Supplementary Note: Sequence Variants of an Antibody Fv Against the Negative Regulator GrlR

The target is the negative regulator GrlR from Enterobacterales.

Target sequence: MKDGIYRVTFDSNQNDYGFGIVTVRNGSINGGDHTCYYQGVFVGDKVDLRVVTYNKNNTSVFGDLDKFNLDLSFREMPGGAVFDGCVSGRSDLKLKGSMHFLDDAV

Starting antibody Fv, with H: for the heavy chain, L: for the light chain, no prefix for target residues, and sequential numbering along each chain: VH: QVQLVQSGAEVKKPGASVKVSCKASGYTFRWNAFHWVRQAPGQGLEWMGETISAYGVTTYNEKFKGKATMTRDTSTSTAYMELSSLRSEDTAVYYCTIRDLFDLELDYWGQGTLVTVSS VL: DIVMTQTPLSLSVTPGQPASISCRSSQSLLDSSGNNNLEWYLQKPGQSPKLLIYKASDRASGVPDRFSGSGSGTGFTLKISRVEAEDVGVYYCFQVTMYTATFGGGTKLEIK

The predicted pose of the binder on its target:
Amino acid sequence: MKDGIYRVTFDSNQNDYGFGIVTVRNGSINGGDHTCYYQGVFVGDKVDLRVVTYNKNNTSVFGDLDKFNLDLSFREMPGGAVFDGCVSGRSDLKLKGSMHFLDDAV
Amino acid sequence: QVQLVQSGAEVKKPGASVKVSCKASGYTFRWNAFHWVRQAPGQGLEWMGETISAYGVTTYNEKFKGKATMTRDTSTSTAYMELSSLRSEDTAVYYCTIRDLFDLELDYWGQGTLVTVSS
Amino acid sequence: DIVMTQTPLSLSVTPGQPASISCRSSQSLLDSSGNNNLEWYLQKPGQSPKLLIYKASDRASGVPDRFSGSGSGTGFTLKISRVEAEDVGVYYCFQVTMYTATFGGGTKLEIK
Repeated sequence: MKDGIYRVTFDSNQNDYGFGIVTVRNGSINGGDHTCYYQGVFVGDKVDLRVVTYNKNNTSVFGDLDKFNLDLSFREMPGGAVFDGCVSGRSDLKLKGSMHFLDDAV
Repeated sequence: QVQLVQSGAEVKKPGASVKVSCKASGYTFRWNAFHWVRQAPGQGLEWMGETISAYGVTTYNEKFKGKATMTRDTSTSTAYMELSSLRSEDTAVYYCTIRDLFDLELDYWGQGTLVTVSS
Repeated sequence: DIVMTQTPLSLSVTPGQPASISCRSSQSLLDSSGNNNLEWYLQKPGQSPKLLIYKASDRASGVPDRFSGSGSGTGFTLKISRVEAEDVGVYYCFQVTMYTATFGGGTKLEIK
């Protein structure tokens, strides 16, 4: 995965969606949206992404879950990557998304 | 049953524009890419770019940046490609294709649209 | 930029005999998960292209098992174990990276 700043867009299977910004740097991925922040490390094409709600007036794309991990798999494509996975320990809570390269980080 | 139906053949003069449409049926647009591929007479295939249906994100082959504009309308299940400032070298068959972004075994192609640019 | 080179440019095959088509990339197509991002397409005369193989070796939906793909990194091969009359056309390899996607130049297969 190329280092840089990416726009992310994603859907849950709970009929919700989101979009945010992440930075990829030296095999780490960190970022957030207006509701949550995310932290993770790539191991090959996989990330165990920690997601934490910081905005108590909003909910995540999985409703009342305000802190959880996502087991994500990534595949590169022109302009960025796509990803899918589930909440760790909850294979019924699924997510699909894409990330699009915006710019280098400083 | 998935079908992609492209707009009909076009004859244009140099300097004009053309907009090719590609309407899909039997497929729910979300986590798929539309690719546009051209084939000049007697030539091979050339990838022009892609649009991801979910949020309309487009990535162009560098060669076609500023020449092609690719969009989609999820409510009508239709992808579009517009070519500007047409030249005789733009004479080609233009294909649209759908690739599912997660079920990689799935592949669907339109019938192609011949665009002829002549004075 | 990734250059995709196919060999041969054309071949003529007696029906029932095997065929082999090579594709070489200027850069490795192996991603960080160990997948080879290489596809094979067939364009039959007068038809749109159709996916045969993805991830270098996996057959697309509805593709007969006489078609097989192999290779890794920079060198790839499409094999047809027993060529049939319906296999006539132009075969293309195709690569996808984060930066761009590229077709090979094509290999025309004809029946003797």

Every structure and every binding effect described here is computed, not measured.

1. Basically, the variant that combines two swaps, H:Tyr55 to Leu and L:Met98 to Phe, is predicted to push binding nowhere. H:Tyr55, in CDR-H2, rests against target Thr9. The leucine reaches more of the surface, touching Arg7, Thr9, Ser98, Met99 and His100, and its backbone hydrogen-bonds to Arg7. L:Met98, in CDR-L3, sits among Lys2, Tyr6, Gly80 and Phe101, with a backbone-to-backbone hydrogen bond to Gly79. Phenylalanine keeps all of this and also touches Gly79 with its side chain. The extra contacts bring no predicted gain, and the contacts themselves do not say why. The starting design remains the incumbent.

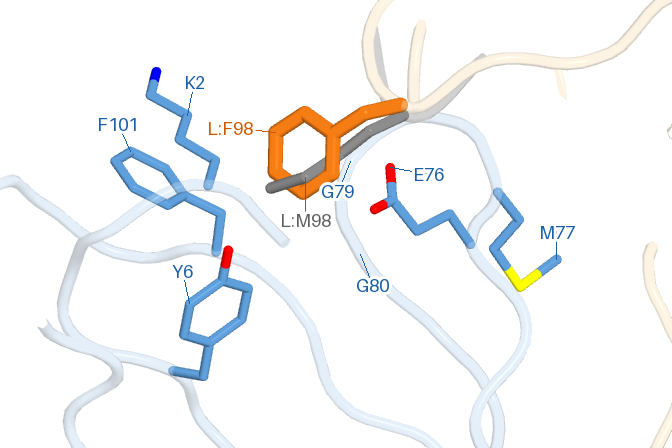
Close-up of L:Met98 to Phe, with the old side chain in gray, the new one in orange and target residues, including Lys2, Tyr6, Gly79 and Phe101, in blue. Each close-up shows one of several predicted models, with close polar atoms joined by dashes; the discussion ignores those that don't recur across predictions.

2. Now, when it comes to H:Leu101 to Met, predicted binding to the target gets far worse. H:Leu101 lies in CDR-H3, where its side chain nestles against target Met77 and Val82 while its backbone hydrogen-bonds to Arg75. With methionine, the model no longer settles on a reliable way for the residue to meet the target. Both side chains are hydrophobic and similar in size, so the contacts do not explain so large a drop. Methionine's greater flexibility may contribute, but that is only an inference. H:Leu101 stays.

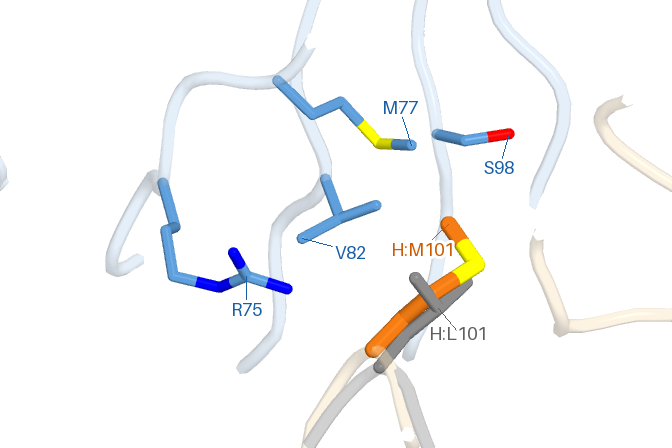
Close-up of H:Leu101 to Met, with target residues Arg75, Met77, Val82 and Ser98.

3. Taken on its own, L:Met98 to Phe appears to be binding-neutral in the prediction. The CDR-L3 side chain remains beside target Lys2, Tyr6, Gly80 and Phe101, adds Gly79, and keeps the backbone hydrogen bond there. Elsewhere, H:Trp31 gains contact with Thr9, and H:Tyr55 with Arg7. A plausible inference is that this mostly hydrophobic pocket accepts either a flexible or an aromatic nonpolar side chain. The incumbent is unchanged and keeps L:Met98.

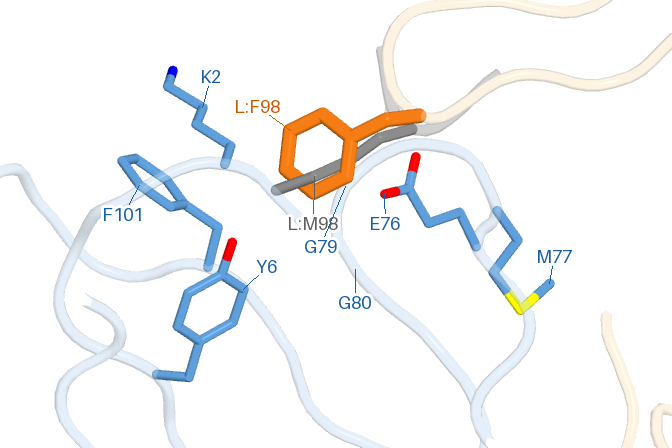
Close-up of L:Met98 to Phe, with target residues including Lys2, Tyr6, Gly79, Gly80 and Phe101.

4. Binding to the target is what is examined for the variant pairing H:Arg30 to Asn with H:Leu101 to Val, and the predicted result is a loss relative to the incumbent. H:Arg30, in CDR-H1, forms a salt bridge with target Asp11; the uncharged asparagine makes no lasting contact. In CDR-H3, valine preserves what leucine had, namely contact with Met77 and Val82 and the backbone hydrogen bond to Arg75. H:Tyr55 also gains contact with Tyr17. The missing salt bridge is the likelier cause, although the two swaps are not separated here. Neither is carried forward.

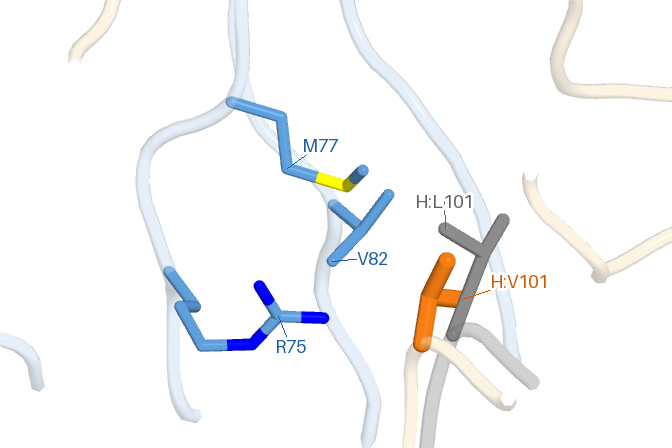
Close-up of H:Leu101 to Val, with target residues Arg75, Met77 and Val82.

5. Incorporating L:Ser33 to Met is predicted not to alter affinity. In the incumbent, this CDR-L1 serine touches only target Asp45. Methionine spreads over Met1, Phe42, Asp45, Phe74 and Glu76, and its backbone hydrogen-bonds to the backbone of Asp45. Next to it, L:Ser32 gains a hydrogen bond to Glu76, but L:Asp31 comes close to that same glutamate. Repulsion between those two negative charges may offset the added contact, though this is an inference. L:Ser33 is retained.

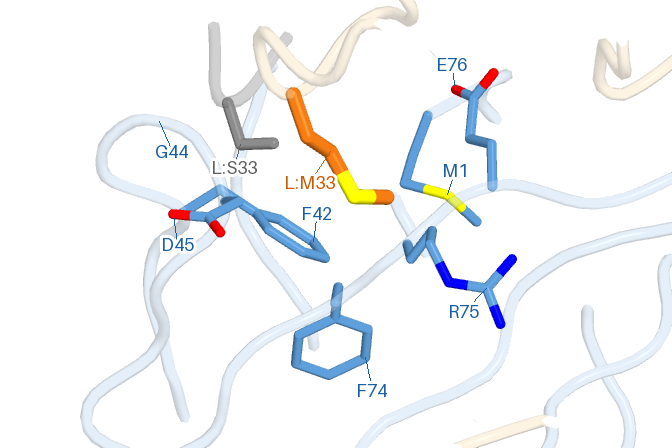
Close-up of L:Ser33 to Met, the old binder laid onto the new pose, with target residues including Met1, Phe42, Asp45, Phe74 and Glu76.

6. As long as H:Leu101 to Trp and L:Tyr99 to Met are included together, the binder is predicted to underperform the incumbent by a wide margin. The CDR-H3 leucine loses its dependable place against target Met77 and Val82, along with its backbone hydrogen bond to Arg75. L:Tyr99, in CDR-L3, touches Lys2 beforehand, and its methionine replacement has no reliable placement either. Tryptophan is much bulkier than leucine and may not fit the space, but the pairing leaves the blame undivided. Both original residues stay.

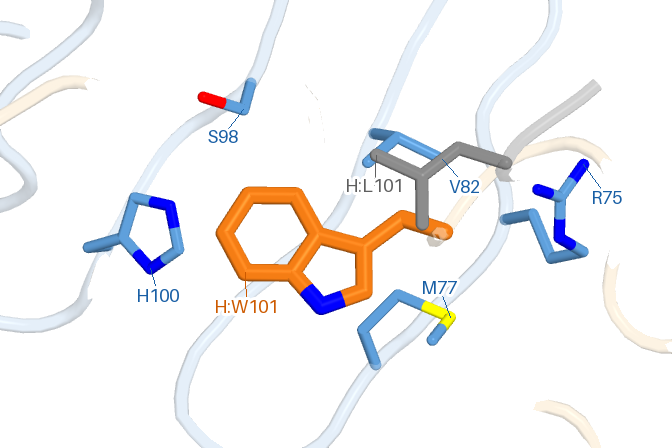
Close-up of H:Leu101 to Trp, with target residues Arg75, Met77, Val82, Ser98 and His100.

7. Basically, H:Leu101 to Arg together with L:Ala101 to Ser is predicted to push binding sharply downward. The heavy-chain swap puts a positive charge where leucine meets the hydrophobic side chains of target Met77 and Val82, close to the positively charged Arg75. The light-chain swap falls in CDR-L3, where the alanine has only marginal contact with Pro78. Neither new residue is placed reliably. Arginine's charge looks poorly suited to its surroundings, an inference that the paired swap leaves untested. The incumbent is unchanged.

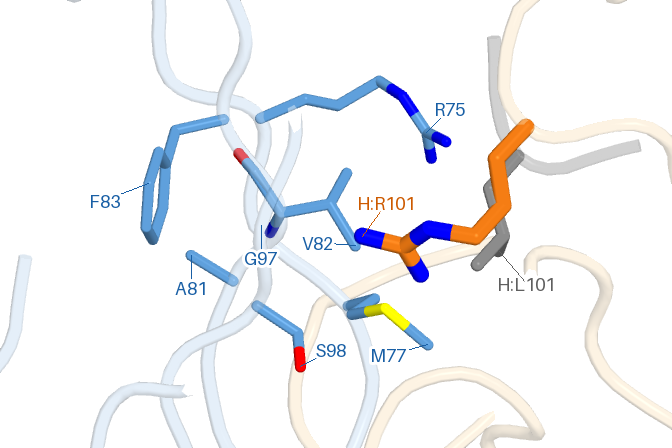
Close-up of H:Leu101 to Arg, the variant laid onto the earlier design's pose, with target residues including Arg75, Met77, Val82 and Phe83.

8. Now, when it comes to the variant joining L:Asp31 to Asn with L:Asn37 to Tyr, predicted binding to the target gets better. Both positions are in CDR-L1, and neither original residue has a steady contact with the target. Asparagine at 31 still has none, while tyrosine at 37 now lies against Arg75. Nearby, L:Ser33 gains a hydrogen bond to Asp45, L:Ser32 touches Gly44 and L:Met98 touches Glu76; H:Ile52 loses Met77. The tyrosine's new contact may help, as may removing a negative charge from a region containing Glu76 and Asp45, but the swaps are not separated. Both are carried forward in the new incumbent.

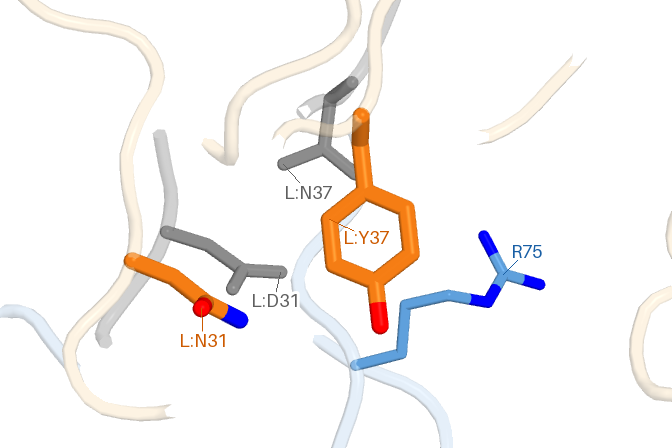
Close-up of L:Asn37 to Tyr and L:Asp31 to Asn, with target residue Arg75.

9. Taken together, H:Arg30 to Thr and L:Asn35 to Asp appear to disfavor binding in the prediction. The CDR-H1 arginine gives up its salt bridge with target Asp11, and threonine finds no steady contact in its place. In CDR-L1, L:Asn35 has only a slight contact with Asp45, and the aspartate replacing it sets two negative charges near each other. H:Ile52 regains Met77. Each swap plausibly worsens the charge match, and their shares cannot be told apart. Arginine and asparagine are kept.

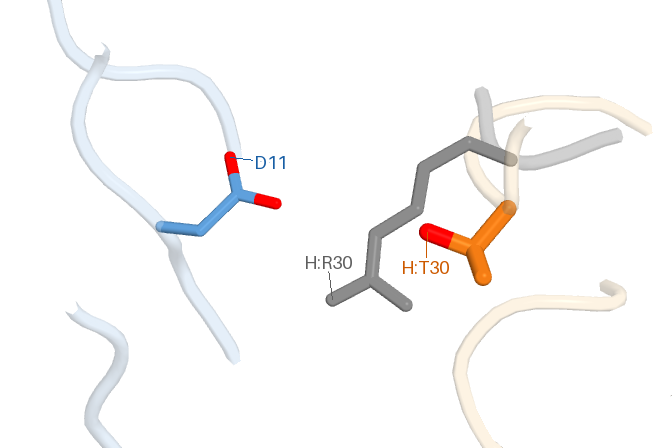
Close-up of H:Arg30 to Thr, with target residue Asp11.

10. Binding to the target is what is examined for the variant with H:Leu101 to Phe and L:Thr97 to Ile, and the predicted result is a large loss relative to the incumbent. The CDR-H3 leucine gives up its settled position at target Met77, Val82 and Arg75. L:Thr97, in CDR-L3, only grazes Met77 and Pro78, and isoleucine gains no dependable contact. Phenylalanine is hydrophobic too, so the change of shape and size may matter more than polarity here, though the second swap clouds that inference. Neither is kept.

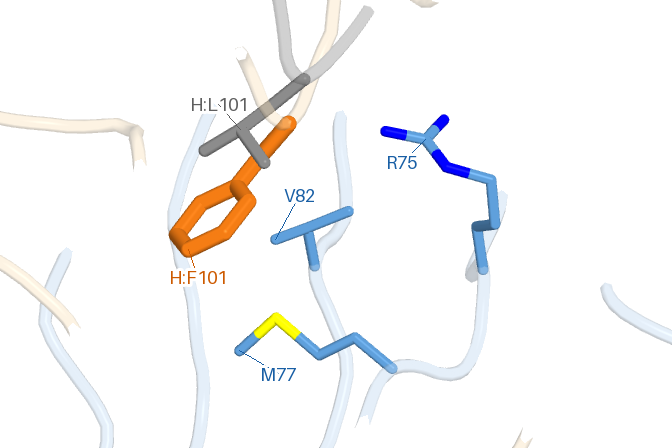
Close-up of H:Leu101 to Phe, with target residues Arg75, Met77 and Val82.

11. Incorporating H:Trp31 to Tyr alongside H:Tyr55 to Asn is predicted to reduce affinity greatly. H:Trp31, in CDR-H1, covers target Asp11, Lys96, Gly97 and Ser98 and hydrogen-bonds to Asp11. H:Tyr55, in CDR-H2, touches Thr9 and Phe19. Neither replacement is placed with any reliability. Both are smaller than the aromatic residues they replace, so lost surface coverage is a reasonable inference, but which swap costs more is unresolved. The incumbent keeps both aromatics.

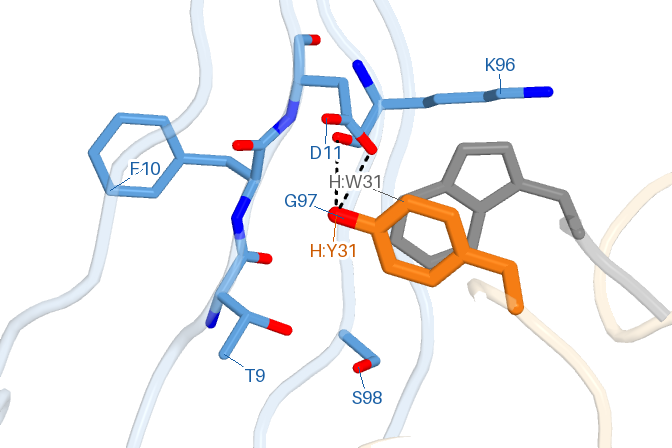
Close-up of H:Trp31 to Tyr, with target residues Thr9, Phe10, Asp11, Lys96, Gly97 and Ser98.

12. As long as H:Tyr55 to Asp and L:Thr97 to Ser are included together, the binder is predicted to outbind the incumbent. The CDR-H2 tyrosine touches target Thr9 and Phe19. Aspartate keeps Thr9, gives up Phe19, and gains contact with His100 plus hydrogen bonds to Ser98 and His100. In CDR-L3, serine has the same marginal contact with Met77 and Pro78 as threonine had. The new polar contacts at H:55 are the more visible change, but no variant tests either swap alone, so the credit stays shared. Both enter the new incumbent.

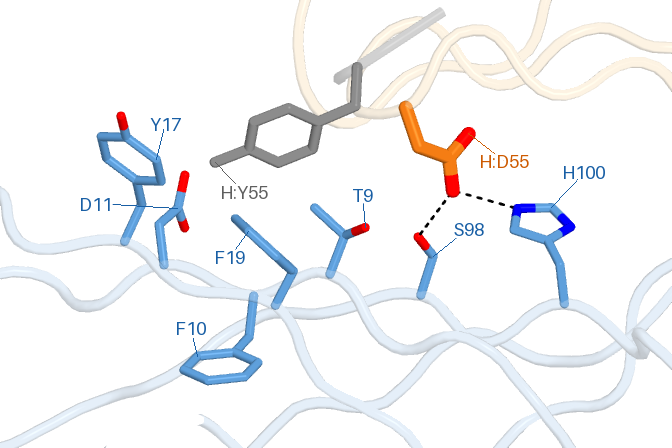
Close-up of H:Tyr55 to Asp, with target residues including Thr9, Phe19, Ser98 and His100.

13. Basically, L:Tyr37 to Trp is predicted to push binding upward. In CDR-L1, tyrosine rests on target Arg75, whereas tryptophan meets Glu76, Met77 and Pro78. The whole pose shifts as well. H:Asp55 gains a salt bridge with Arg7, and H:Trp31 and H:Ala54 gain contact with Thr9. In exchange, H:Trp31 loses its hydrogen bond to Asp11, and H:Trp47 and H:Glu50 leave Pro78. Tryptophan's larger aromatic surface suits Met77 and Pro78, which is a likely part of the gain, as is the new salt bridge. L:Trp37 joins the incumbent.

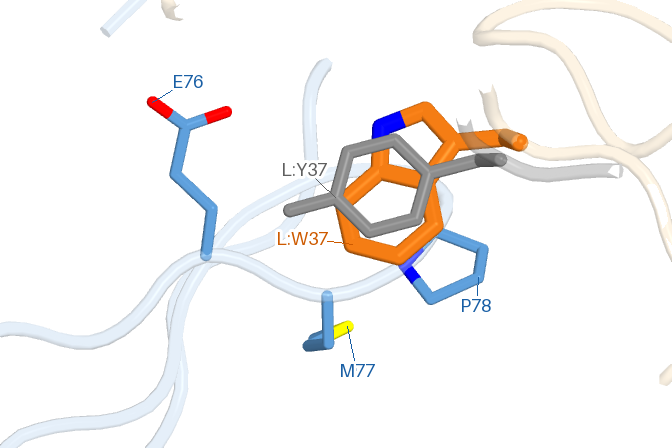
Close-up of L:Tyr37 to Trp, the old binder laid onto the new pose, with target residues Glu76, Met77 and Pro78.

14. Now, when it comes to H:Trp31 to Tyr combined with H:Ile52 to Phe, predicted binding to the target gets far worse. Tyrosine in CDR-H1 hydrogen-bonds to target Asp11 and to the backbone of Lys96, but it gives up Thr9, Phe10 and Ser98. Phenylalanine in CDR-H2 keeps His100 and adds Met77, Val82 and Ser98. The pose shifts, costing the hydrogen bond from the backbone of H:Phe102 to Arg75 and the contacts of H:Ala54 with Thr9 and H:Val57 with Arg7. The gains evidently do not make up for these losses in the model, and the swaps are not separated. Both are dropped.

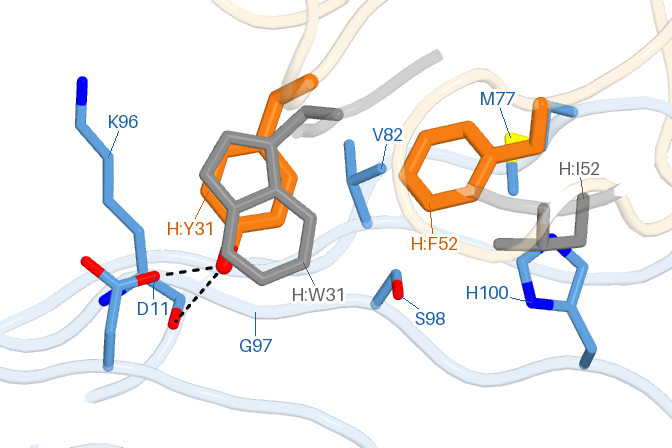
Close-up of H:Trp31 to Tyr and H:Ile52 to Phe, with target residues including Asp11, Met77, Val82, Lys96 and His100.

15. Taken together, H:Ala54 to Ser and H:Phe102 to Leu appear to disfavor binding strongly in the prediction. H:Ala54, in CDR-H2, touches target Thr9. H:Phe102, in CDR-H3, lies on Val82 and Lys96, and its backbone hydrogen-bonds to Arg75. Neither new residue has a trustworthy placement. Leucine lacks the aromatic ring and may cover Val82 and Lys96 less well, but the serine's share is unknown. The incumbent retains alanine and phenylalanine.

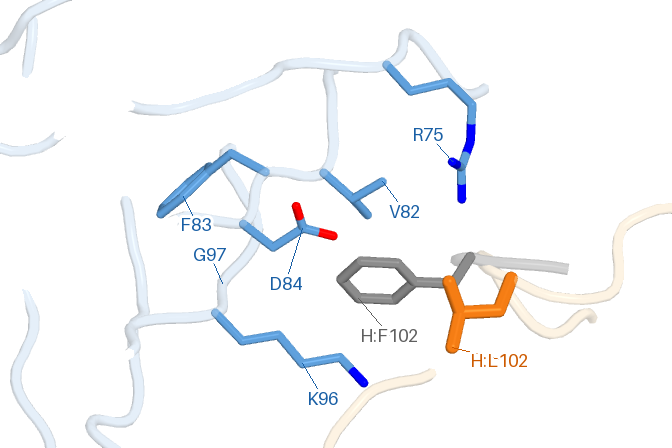
Close-up of H:Phe102 to Leu, the variant laid onto the earlier design's pose, with target residues including Arg75, Val82 and Lys96.

16. Binding to the target is what is examined for the L:Ser33 to Phe variant, and the predicted result is a loss relative to the incumbent. Here the CDR-L1 serine hydrogen-bonds to target Glu76 and to the backbone of Met1. Phenylalanine instead covers Met1, Phe42, Gly44, Asp45, Phe74, Arg75 and Glu76, but its side chain cannot form such hydrogen bonds. The pose shifts too: H:Asp55 loses its salt bridge with Arg7, and H:Trp31 and H:Ala54 lose Thr9, while H:Trp31 regains its hydrogen bond to Asp11 and H:Trp47 and H:Glu50 return to Pro78. Lost polar contacts are the likely cause. L:Ser33 stays.

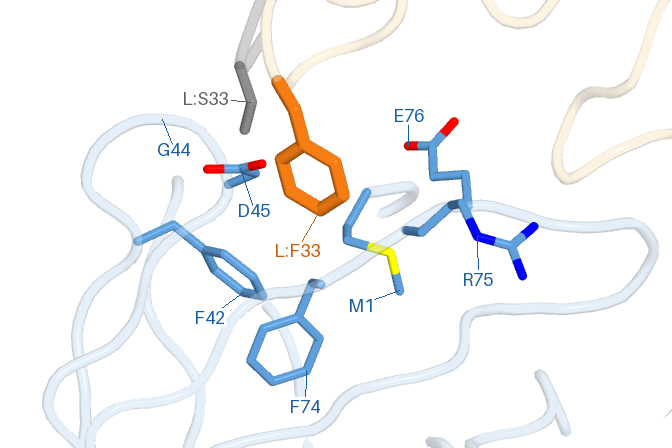
Close-up of L:Ser33 to Phe, the old binder laid onto the new pose, with target residues including Met1, Phe42, Asp45, Phe74 and Glu76.

The overall best is the design reached with L:Tyr37 to Trp. Relative to the start it carries H:Tyr55 to Asp, L:Asp31 to Asn, L:Asn37 to Trp and L:Thr97 to Ser, and its predicted binding is far better.

Final design: VH: QVQLVQSGAEVKKPGASVKVSCKASGYTFRWNAFHWVRQAPGQGLEWMGETISADGVTTYNEKFKGKATMTRDTSTSTAYMELSSLRSEDTAVYYCTIRDLFDLELDYWGQGTLVTVSS VL: DIVMTQTPLSLSVTPGQPASISCRSSQSLLNSSGNNWLEWYLQKPGQSPKLLIYKASDRASGVPDRFSGSGSGTGFTLKISRVEAEDVGVYYCFQVSMYTATFGGGTKLEIK

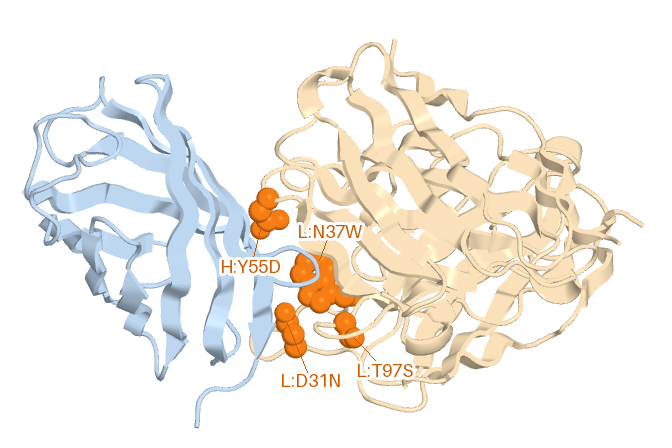
The whole final complex, with the target in pale blue, the binder in pale orange and the side chains that differ from the start as orange spheres.

What the predictions favor against this target is a hydrophobic center flanked by matched charges. At the center, H:Leu101 meets Met77 and tolerates little: methionine alone is far worse, and tryptophan, arginine and phenylalanine fare equally badly in pairs. Valine keeps leucine's contacts, but is tried only alongside the loss of H:Arg30. L:37 favors a large aromatic, with tryptophan predicted to beat tyrosine in a direct comparison. H:Trp31 covers a broad patch from Thr9 to Ser98, and both variants with tyrosine there are far worse, each with a second swap present. H:Phe102 also looks worth keeping, on the evidence of one paired variant.

Around that center, H:30 favors a positive charge facing Asp11; both variants without it are worse, again in pairs. H:55 appears to suit aspartate, near Arg7, Ser98 and His100, though its gain arrives together with L:Thr97 to Ser. L:33 favors a small polar residue once it hydrogen-bonds to Glu76 and Met1, while methionine is neutral in the starting design, where those bonds are absent. L:98 accepts methionine or phenylalanine there. The things to avoid are altering H:Leu101, trading L:Ser33's hydrogen bonds for bulk and, more tentatively, placing negative charge in CDR-L1 near Asp45 and Glu76.